Designing a nanobody against ribosome-binding factor A

Our target is ribosome-binding factor A from Bacteroidota: MESRRQQKVASLLKDSMATYFMKKHGDFLGNRVLVSILSVSVTPDMGFARFYVSFLPDKEKQAMVDALNANVRKIRADIAKDLRHALRVIPVIEFYLDDSIAHASHMEELFKKLREEGEL

Our starting nanobody, numbered sequentially along its chain: QVQLVESGGGLAKPGGSLRLSCVATGTRGFINGMGWYRQAPGKDRELVAEIFSNGGINYADSVKGRFTISRDDAKNAVYLQMSDLKSEDTAVYYCNIRKLYLISGDILGVDYWGQGTRVTVSS

Backbone model:
Amino acid sequence: MESRRQQKVASLLKDSMATYFMKKHGDFLGNRVLVSILSVSVTPDMGFARFYVSFLPDKEKQAMVDALNANVRKIRADIAKDLRHALRVIPVIEFYLDDSIAHASHMEELFKKLREEGEL
Amino acid sequence: QVQLVESGGGLAKPGGSLRLSCVATGTRGFINGMGWYRQAPGKDRELVAEIFSNGGINYADSVKGRFTISRDDAKNAVYLQMSDLKSEDTAVYYCNIRKLYLISGDILGVDYWGQGTRVTVSS
């Protein structure tokens, strides 16, 4: 059970990372690869943040998550620039694959939200 | 609503040149990729060229050295300069734009397609 602060920090991290990936994913992954951040877990002491991700297409998903972790220090440094006004200390970041079937459902949920905003 | 307006197709002789243009309007969000695909009669649609917001460019092997893709982000436009045209380049050319939407801290990619512009290369 996560505290309200853990939930708030996780949400901030998810939003910042999603924005970062929208612009920079081609630097680490293929330009046609979409990264979904399914959840972010922050430890109670705010020292660690675990990002559970999936990829579309997912053919080389292990290599893709390995590439993110190989670049995690740069990624953390880059998002820290945007987060230093909201967080005093940026957690240590690690990326994990989420192999759950929920990826298709997650994408369908996002399409639904986009439709409600009138974009489709 | 996203709308794609293509122009520049037509008839050319072998060795000739054409320039295709595509302008996107009615858009919110981030245009990540822009490109051109083509479909000849009886064949599958194939990538010709694509260009991404980070400057990455891909060409089909059959057009490398003859075609040049570029984009103008201020106008949301993508261009394909076709040189040294061959009969094999005869096809309907389709503009493609991939938009990324940020929704609840996540990214969704949506592809949009033009209606197509015909290029005919005949001797």

Every structure and outcome here is a computed prediction about the interface, and none is measured.

We begin with three swaps in the binder: Phe30 to Met, Tyr101 to Trp and Leu108 to Val. Phe30, in CDR1, rests on the target's Met22, while in CDR3 Tyr101 meets its Leu114 and Glu119, and Leu108 its Leu110 and Phe111. The predicted call against the parent sequence, our best design so far: far worse. No reliable complex emerges. Reshaping three hydrophobic contacts may spoil the fit, but we cannot single one out.

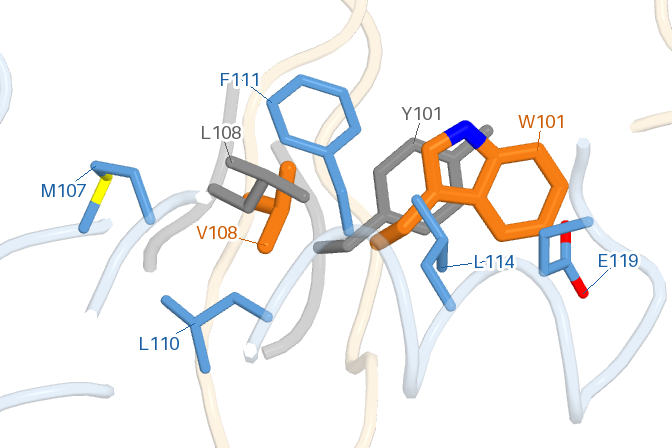
Tyr101 to Trp and Leu108 to Val, overlaid on the parent's pose near the target's Leu110, Phe111, Leu114 and Glu119, with old side chains gray, new ones orange and target residues blue. Only one of the repeated predictions is pictured each time, with dashes for its possible hydrogen bonds; the text follows the consensus of the predictions, so the two can differ.

Next comes Asn32 to Phe, in CDR1, where the asparagine only grazes the target's His25 and Asn31. This variant's predicted binding falls far short of the parent's, and its placement is uncertain. Such light contacts hardly explain that, though a bulky ring may crowd this polar spot or distort the loop.

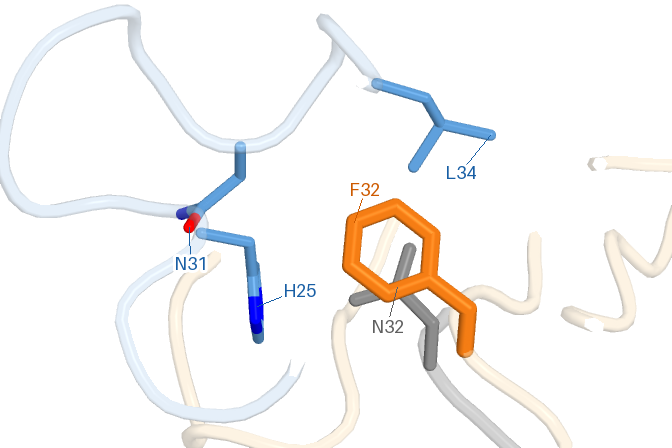
Asn32 to Phe, beside the target's His25, Asn31 and Leu34.

Now we combine Arg28 to His, Tyr101 to Pro and Gly109 to Lys. Arg28 in CDR1 forms a salt bridge with the target's Glu119, which Tyr101 also touches, and Gly109 in CDR3 brushes its Leu34 and Phe111. Carrying these, the binder is expected to attach far less firmly. It finds no dependable position. Losing the charge pair, losing the ring or putting lysine near hydrophobic residues could each contribute.

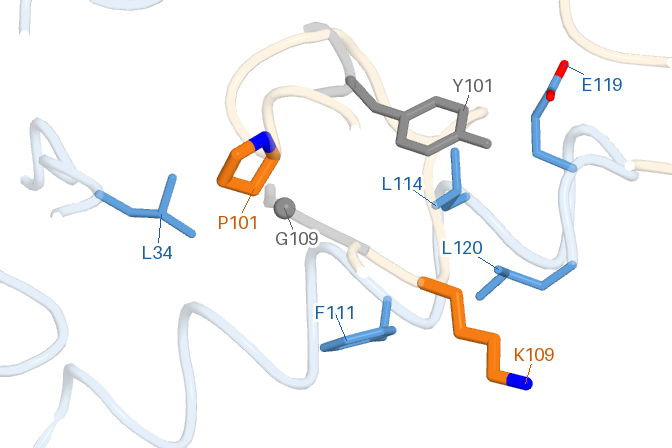
Tyr101 to Pro and Gly109 to Lys, overlaid on the parent's pose near the target's Leu34, Phe111, Leu114 and Glu119.

The following round pairs Phe52 to Ile with Tyr101 to Ser. Phe52, in CDR2, lies against the target's Asn31 and Arg32, and Tyr101 against its Leu114 and Glu119. Set against the parent sequence, the variant's modelled binding proves far inferior. There is no trustworthy structure to inspect, but removing two aromatic rings plausibly costs contact surface.

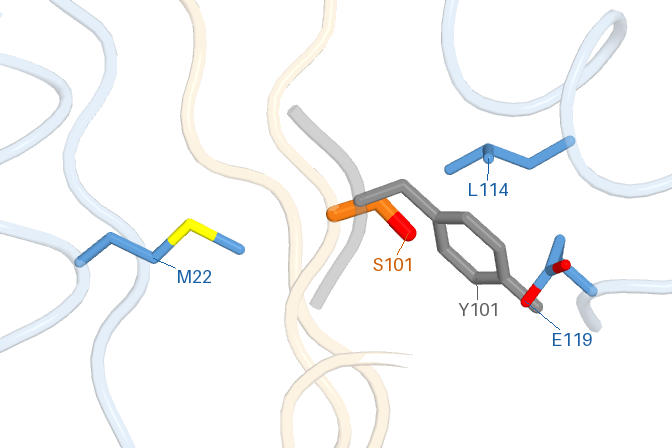
Tyr101 to Ser, with the target's Met22, Leu114 and Glu119.

Then we try Phe52 to Lys with Leu100 to Ile. Phe52 covers the target's Asn31 and Arg32, and Leu100, in CDR3, leans on its Met22. The computed call: far worse, with the binding arrangement unresolved. Lysine might repel the target's Arg32, and isoleucine, which branches nearer the backbone, might not fit where leucine does.

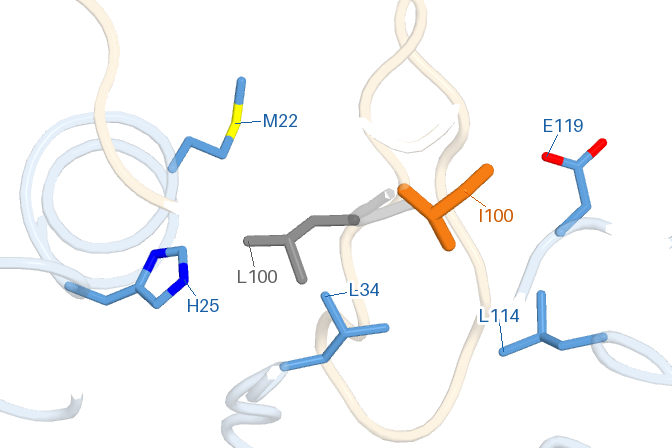
Leu100 to Ile, near the target's Met22, His25 and Leu34.

Staying in CDR3, we take Tyr101 to Glu, Leu108 to Gly and Tyr112 to Asn. The first two old residues together cover the target's Leu110, Phe111, Leu114 and Glu119, while Tyr112 skims its Glu119 and Leu120. In the prediction, this variant badly underperforms the parent and has no settled pose. Stripping hydrophobic surface and placing an acid near the target's Glu119 are both reasonable suspects.

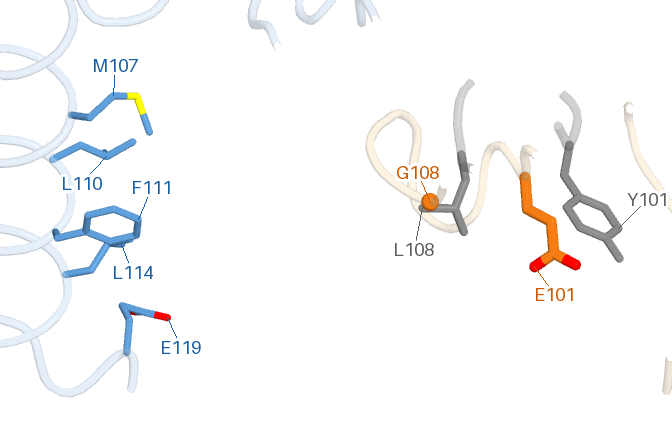
Leu108 to Gly and Tyr101 to Glu, facing the target's Leu110, Phe111, Leu114 and Glu119.

Consider Phe30 to Tyr, at the ring that rests on the target's Met22. With this swap, the binder is predicted to attach about as firmly as before. Tyrosine keeps that contact and also reaches the target's Lys23, so the hydroxyl seems tolerated without adding much. We keep the parent sequence.

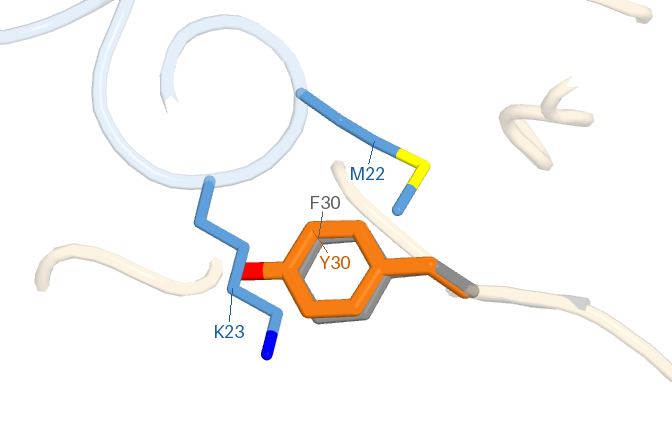
Phe30 to Tyr, alongside the target's Met22 and Lys23.

We turn to Asp106 to Val, in CDR3. The aspartate hydrogen-bonds to the target's His106 and sits against that residue and Leu110. Compared with the parent, the variant's computed binding is superior. Valine gives up the hydrogen bond and nestles against the target's Ser36, Met107 and Leu110. Nearby, the binder's Ser104 gains a backbone hydrogen bond to the target's Lys14, and its Gly105 pairs backbone to backbone with Ile37 on a target strand. Probably a nonpolar side chain suits this largely greasy site and lets the loop settle. This becomes our parent sequence.

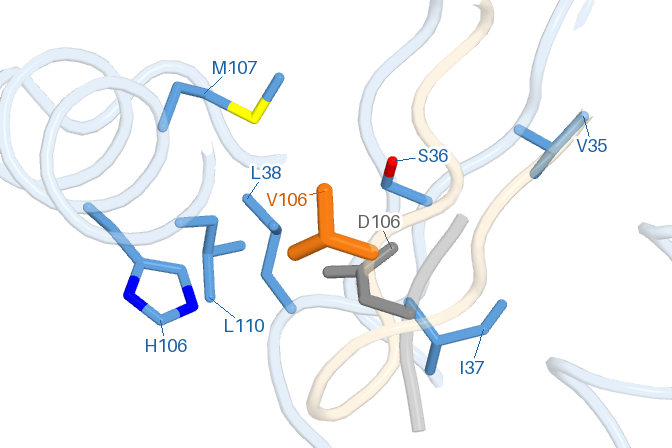
Asp106 to Val, among the target's Ser36, Ile37, His106, Met107 and Leu110.

On that background come Ser53 to Gly and Tyr112 to Lys. Ser53, in CDR2, has no lasting target contact, and Tyr112 now hydrogen-bonds to the backbone of the target's Glu119. The predicted call: no real difference. Glycine makes no steady contact either, and lysine preserves the hydrogen bond. The binder's Lys99 gains a salt bridge to the target's Glu119, but its Val106 leaves Ser36, so the changes may cancel. Neither swap is kept.

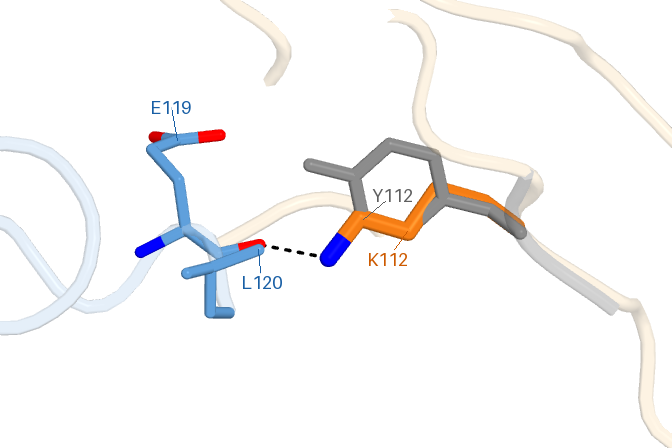
Tyr112 to Lys, by the target's Glu119 and Leu120.

Next are Leu100 to Ile and Tyr101 to Val. Leu100 now spans the target's Met22 and Leu34, while Tyr101 lies on its Leu114 and Glu119 and hydrogen-bonds to the latter's backbone. Modelled binding trails the parent's by a wide margin, and no convincing complex forms. Valine lacks the reach and hydroxyl of tyrosine, although the isoleucine could also be responsible.

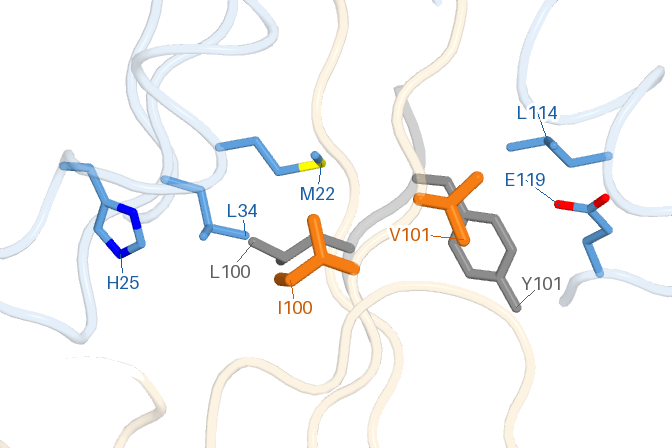
Leu100 to Ile and Tyr101 to Val, near the target's Met22, Leu34, Leu114 and Glu119.

Now take Asn54 to Tyr with Tyr101 to Trp. Asn54, in CDR2, hydrogen-bonds to the target's Asn31, and Tyr101 holds its Leu114 and Glu119. So changed, the binder is expected to attach much less firmly. Its position is again in doubt, perhaps because either larger ring crowds its site and disrupts a hydrogen bond.

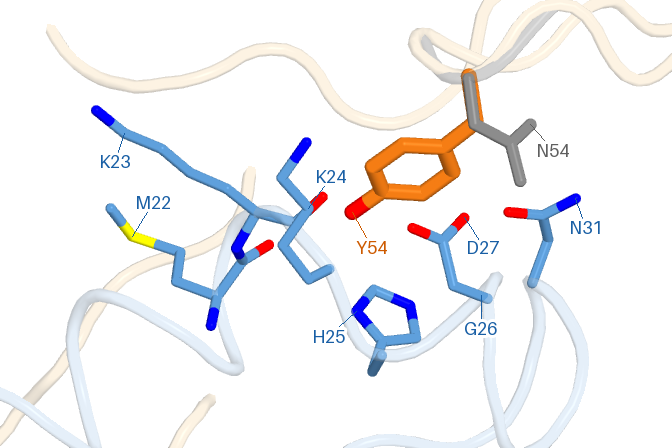
Asn54 to Tyr, overlaid on the parent's pose beside the target's His25, Gly26, Asp27 and Asn31.

Another round brings Phe30 to Val and Leu108 to Phe. In this parent, Phe30 touches the target's Met22 and Lys23, and Leu108 fits among its Met107, Leu110, Phe111 and Leu114. Weighed against the parent, predicted binding is inferior. Valine retains only the target's Met22, and phenylalanine loses its Leu110. Both are still hydrophobic, which suggests that size and shape matter at one or both sites.

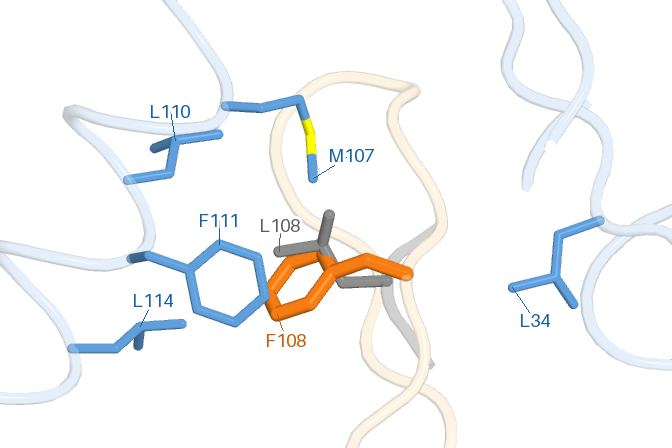
Leu108 to Phe, against the target's Met107, Leu110, Phe111 and Leu114.

We then combine Phe30 to Tyr, Arg98 to Gln and Tyr112 to Lys. Phe30 contacts the target's Met22 and Lys23, Arg98 in CDR3 holds its positive charge close to the target's Arg32, and Tyr112 bonds to the backbone of its Glu119. The computed call: better. Tyr30 and Lys112 preserve those contacts, Gln98 lightly touches the target's Arg32 and Leu34, and the binder's Asp111 regains a salt bridge with Arg32. Since the other two swaps appeared in neutral rounds, relief of charge repulsion is the likeliest reason, though Gln98 is never tested alone. All three enter the parent sequence.

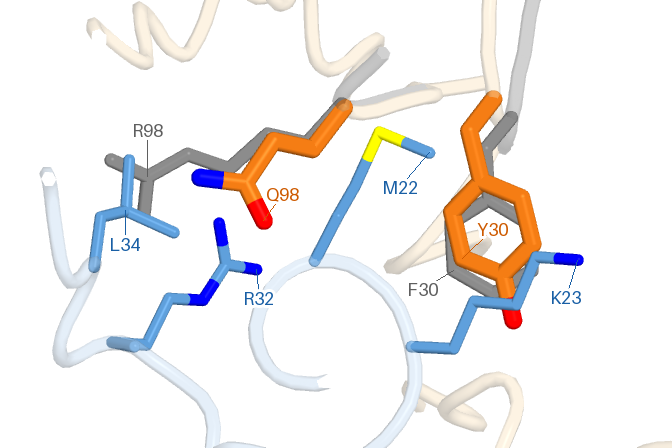
Phe30 to Tyr and Arg98 to Gln, with the target's Met22, Lys23, Arg32 and Leu34.

From here we try Tyr30 to Phe, Leu102 to Phe and Leu108 to Pro. Tyr30 meets the target's Met22 and Lys23, Leu102 in CDR3 lies along a helix at its Ala18, Thr19 and Met22, and Leu108 touches its Leu110 and Phe111. The variant is predicted to underperform the parent severely, with no credible pose. Earlier parents tolerate Phe30, so suspicion falls on added bulk at 102 or a backbone constrained at 108.

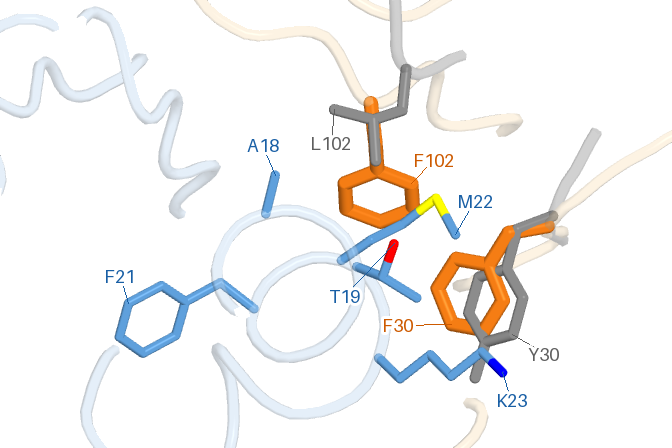
Leu102 to Phe and Tyr30 to Phe, overlaid on the parent's pose near the target's Ala18, Thr19, Met22 and Lys23.

Two CDR3 swaps follow, Lys99 to Ile and Gly109 to Pro. Lys99 only brushes the target's Glu119, and Gly109 its Leu34. Carrying both, the binder is predicted to attach more firmly. Ile99 has no persistent target contact, but Pro109 sits on the target's strand residues Leu34 and Leu56. The binder's Asn54 gains a hydrogen bond to the target's Asp27, while its Phe52 and Asp111 let go of Arg32. Proline may fill a hydrophobic gap and stiffen the loop, though isoleucine could help indirectly. We carry both forward.

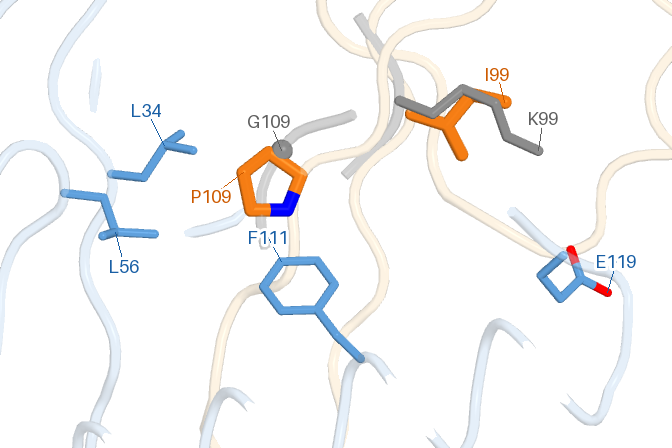
Gly109 to Pro and Lys99 to Ile, with the target's Leu34, Leu56, Phe111 and Glu119.

Next is Ile107 to Phe, in CDR3. The isoleucine tucks against the target's Met22, Leu34 and Val35 and makes a backbone hydrogen bond to its Ser36. Set beside the parent, the variant's modelled binding is far inferior. Phenylalanine keeps all those contacts and adds the target's Phe21, yet the binder's Leu100 and Leu102 both lose Met22, and Leu102 also loses Thr19. The larger ring seems to push its neighbors off the helix, so the parent stands.

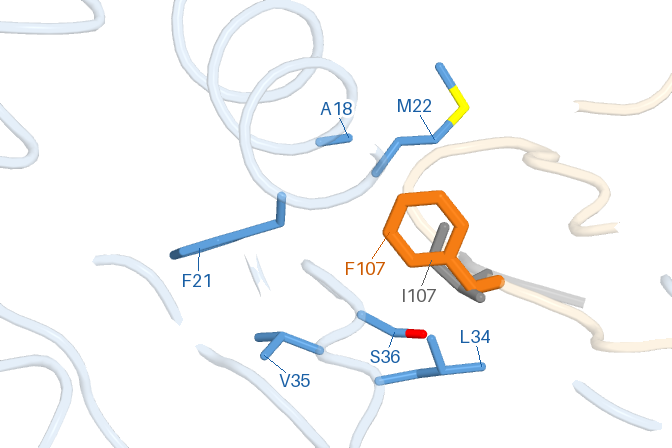
Ile107 to Phe, among the target's Phe21, Met22, Leu34, Val35 and Ser36.

Our best design therefore carries Tyr30, Gln98, Ile99, Val106, Pro109 and Lys112. It has a confidently modelled interface and is predicted to bind far better than the starting nanobody: QVQLVESGGGLAKPGGSLRLSCVATGTRGYINGMGWYRQAPGKDRELVAEIFSNGGINYADSVKGRFTISRDDAKNAVYLQMSDLKSEDTAVYYCNIQILYLISGVILPVDKWGQGTRVTVSS

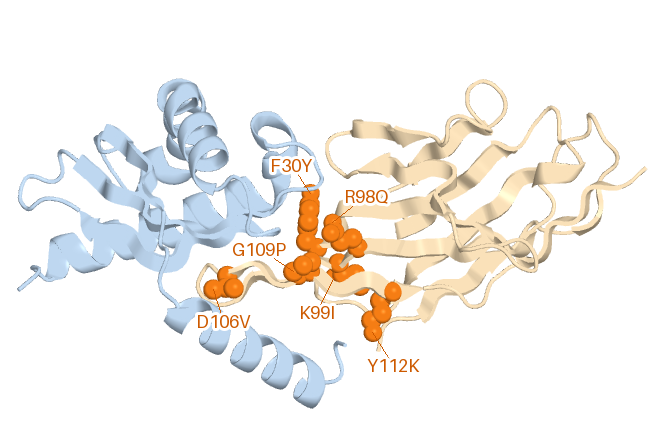
The whole final complex, with the target pale blue, the binder pale orange and side chains that differ from the start as orange spheres.

So what does this target want? The predictions favor a hydrophobic CDR3 of closely fitted side chains. The binder's Leu100, Leu102 and Ile107 gather around the target's Met22, with an aromatic ring at 30 alongside. Its Ile103, Val106 and Leu108 cover the helix bearing the target's Leu110, its Pro109 meets Leu34 and Leu56, and its backbone at 105 and 107 bonds to a target strand. At the edges, the favored design keeps Arg28 and Tyr101 against the target's Glu119, Glu50 and neutral Gln98 near its Arg32, and Phe52 and Asn54 by its Asn31.

The predictions argue against aspartate at binder position 106, phenylalanine at 32 or 107, and probably positive charge facing the target's Arg32. Every variant replacing the binder's Leu100, Tyr101 or Leu108 also fares worse, always alongside other swaps, so keeping those three is prudent, though the need for each is unproven.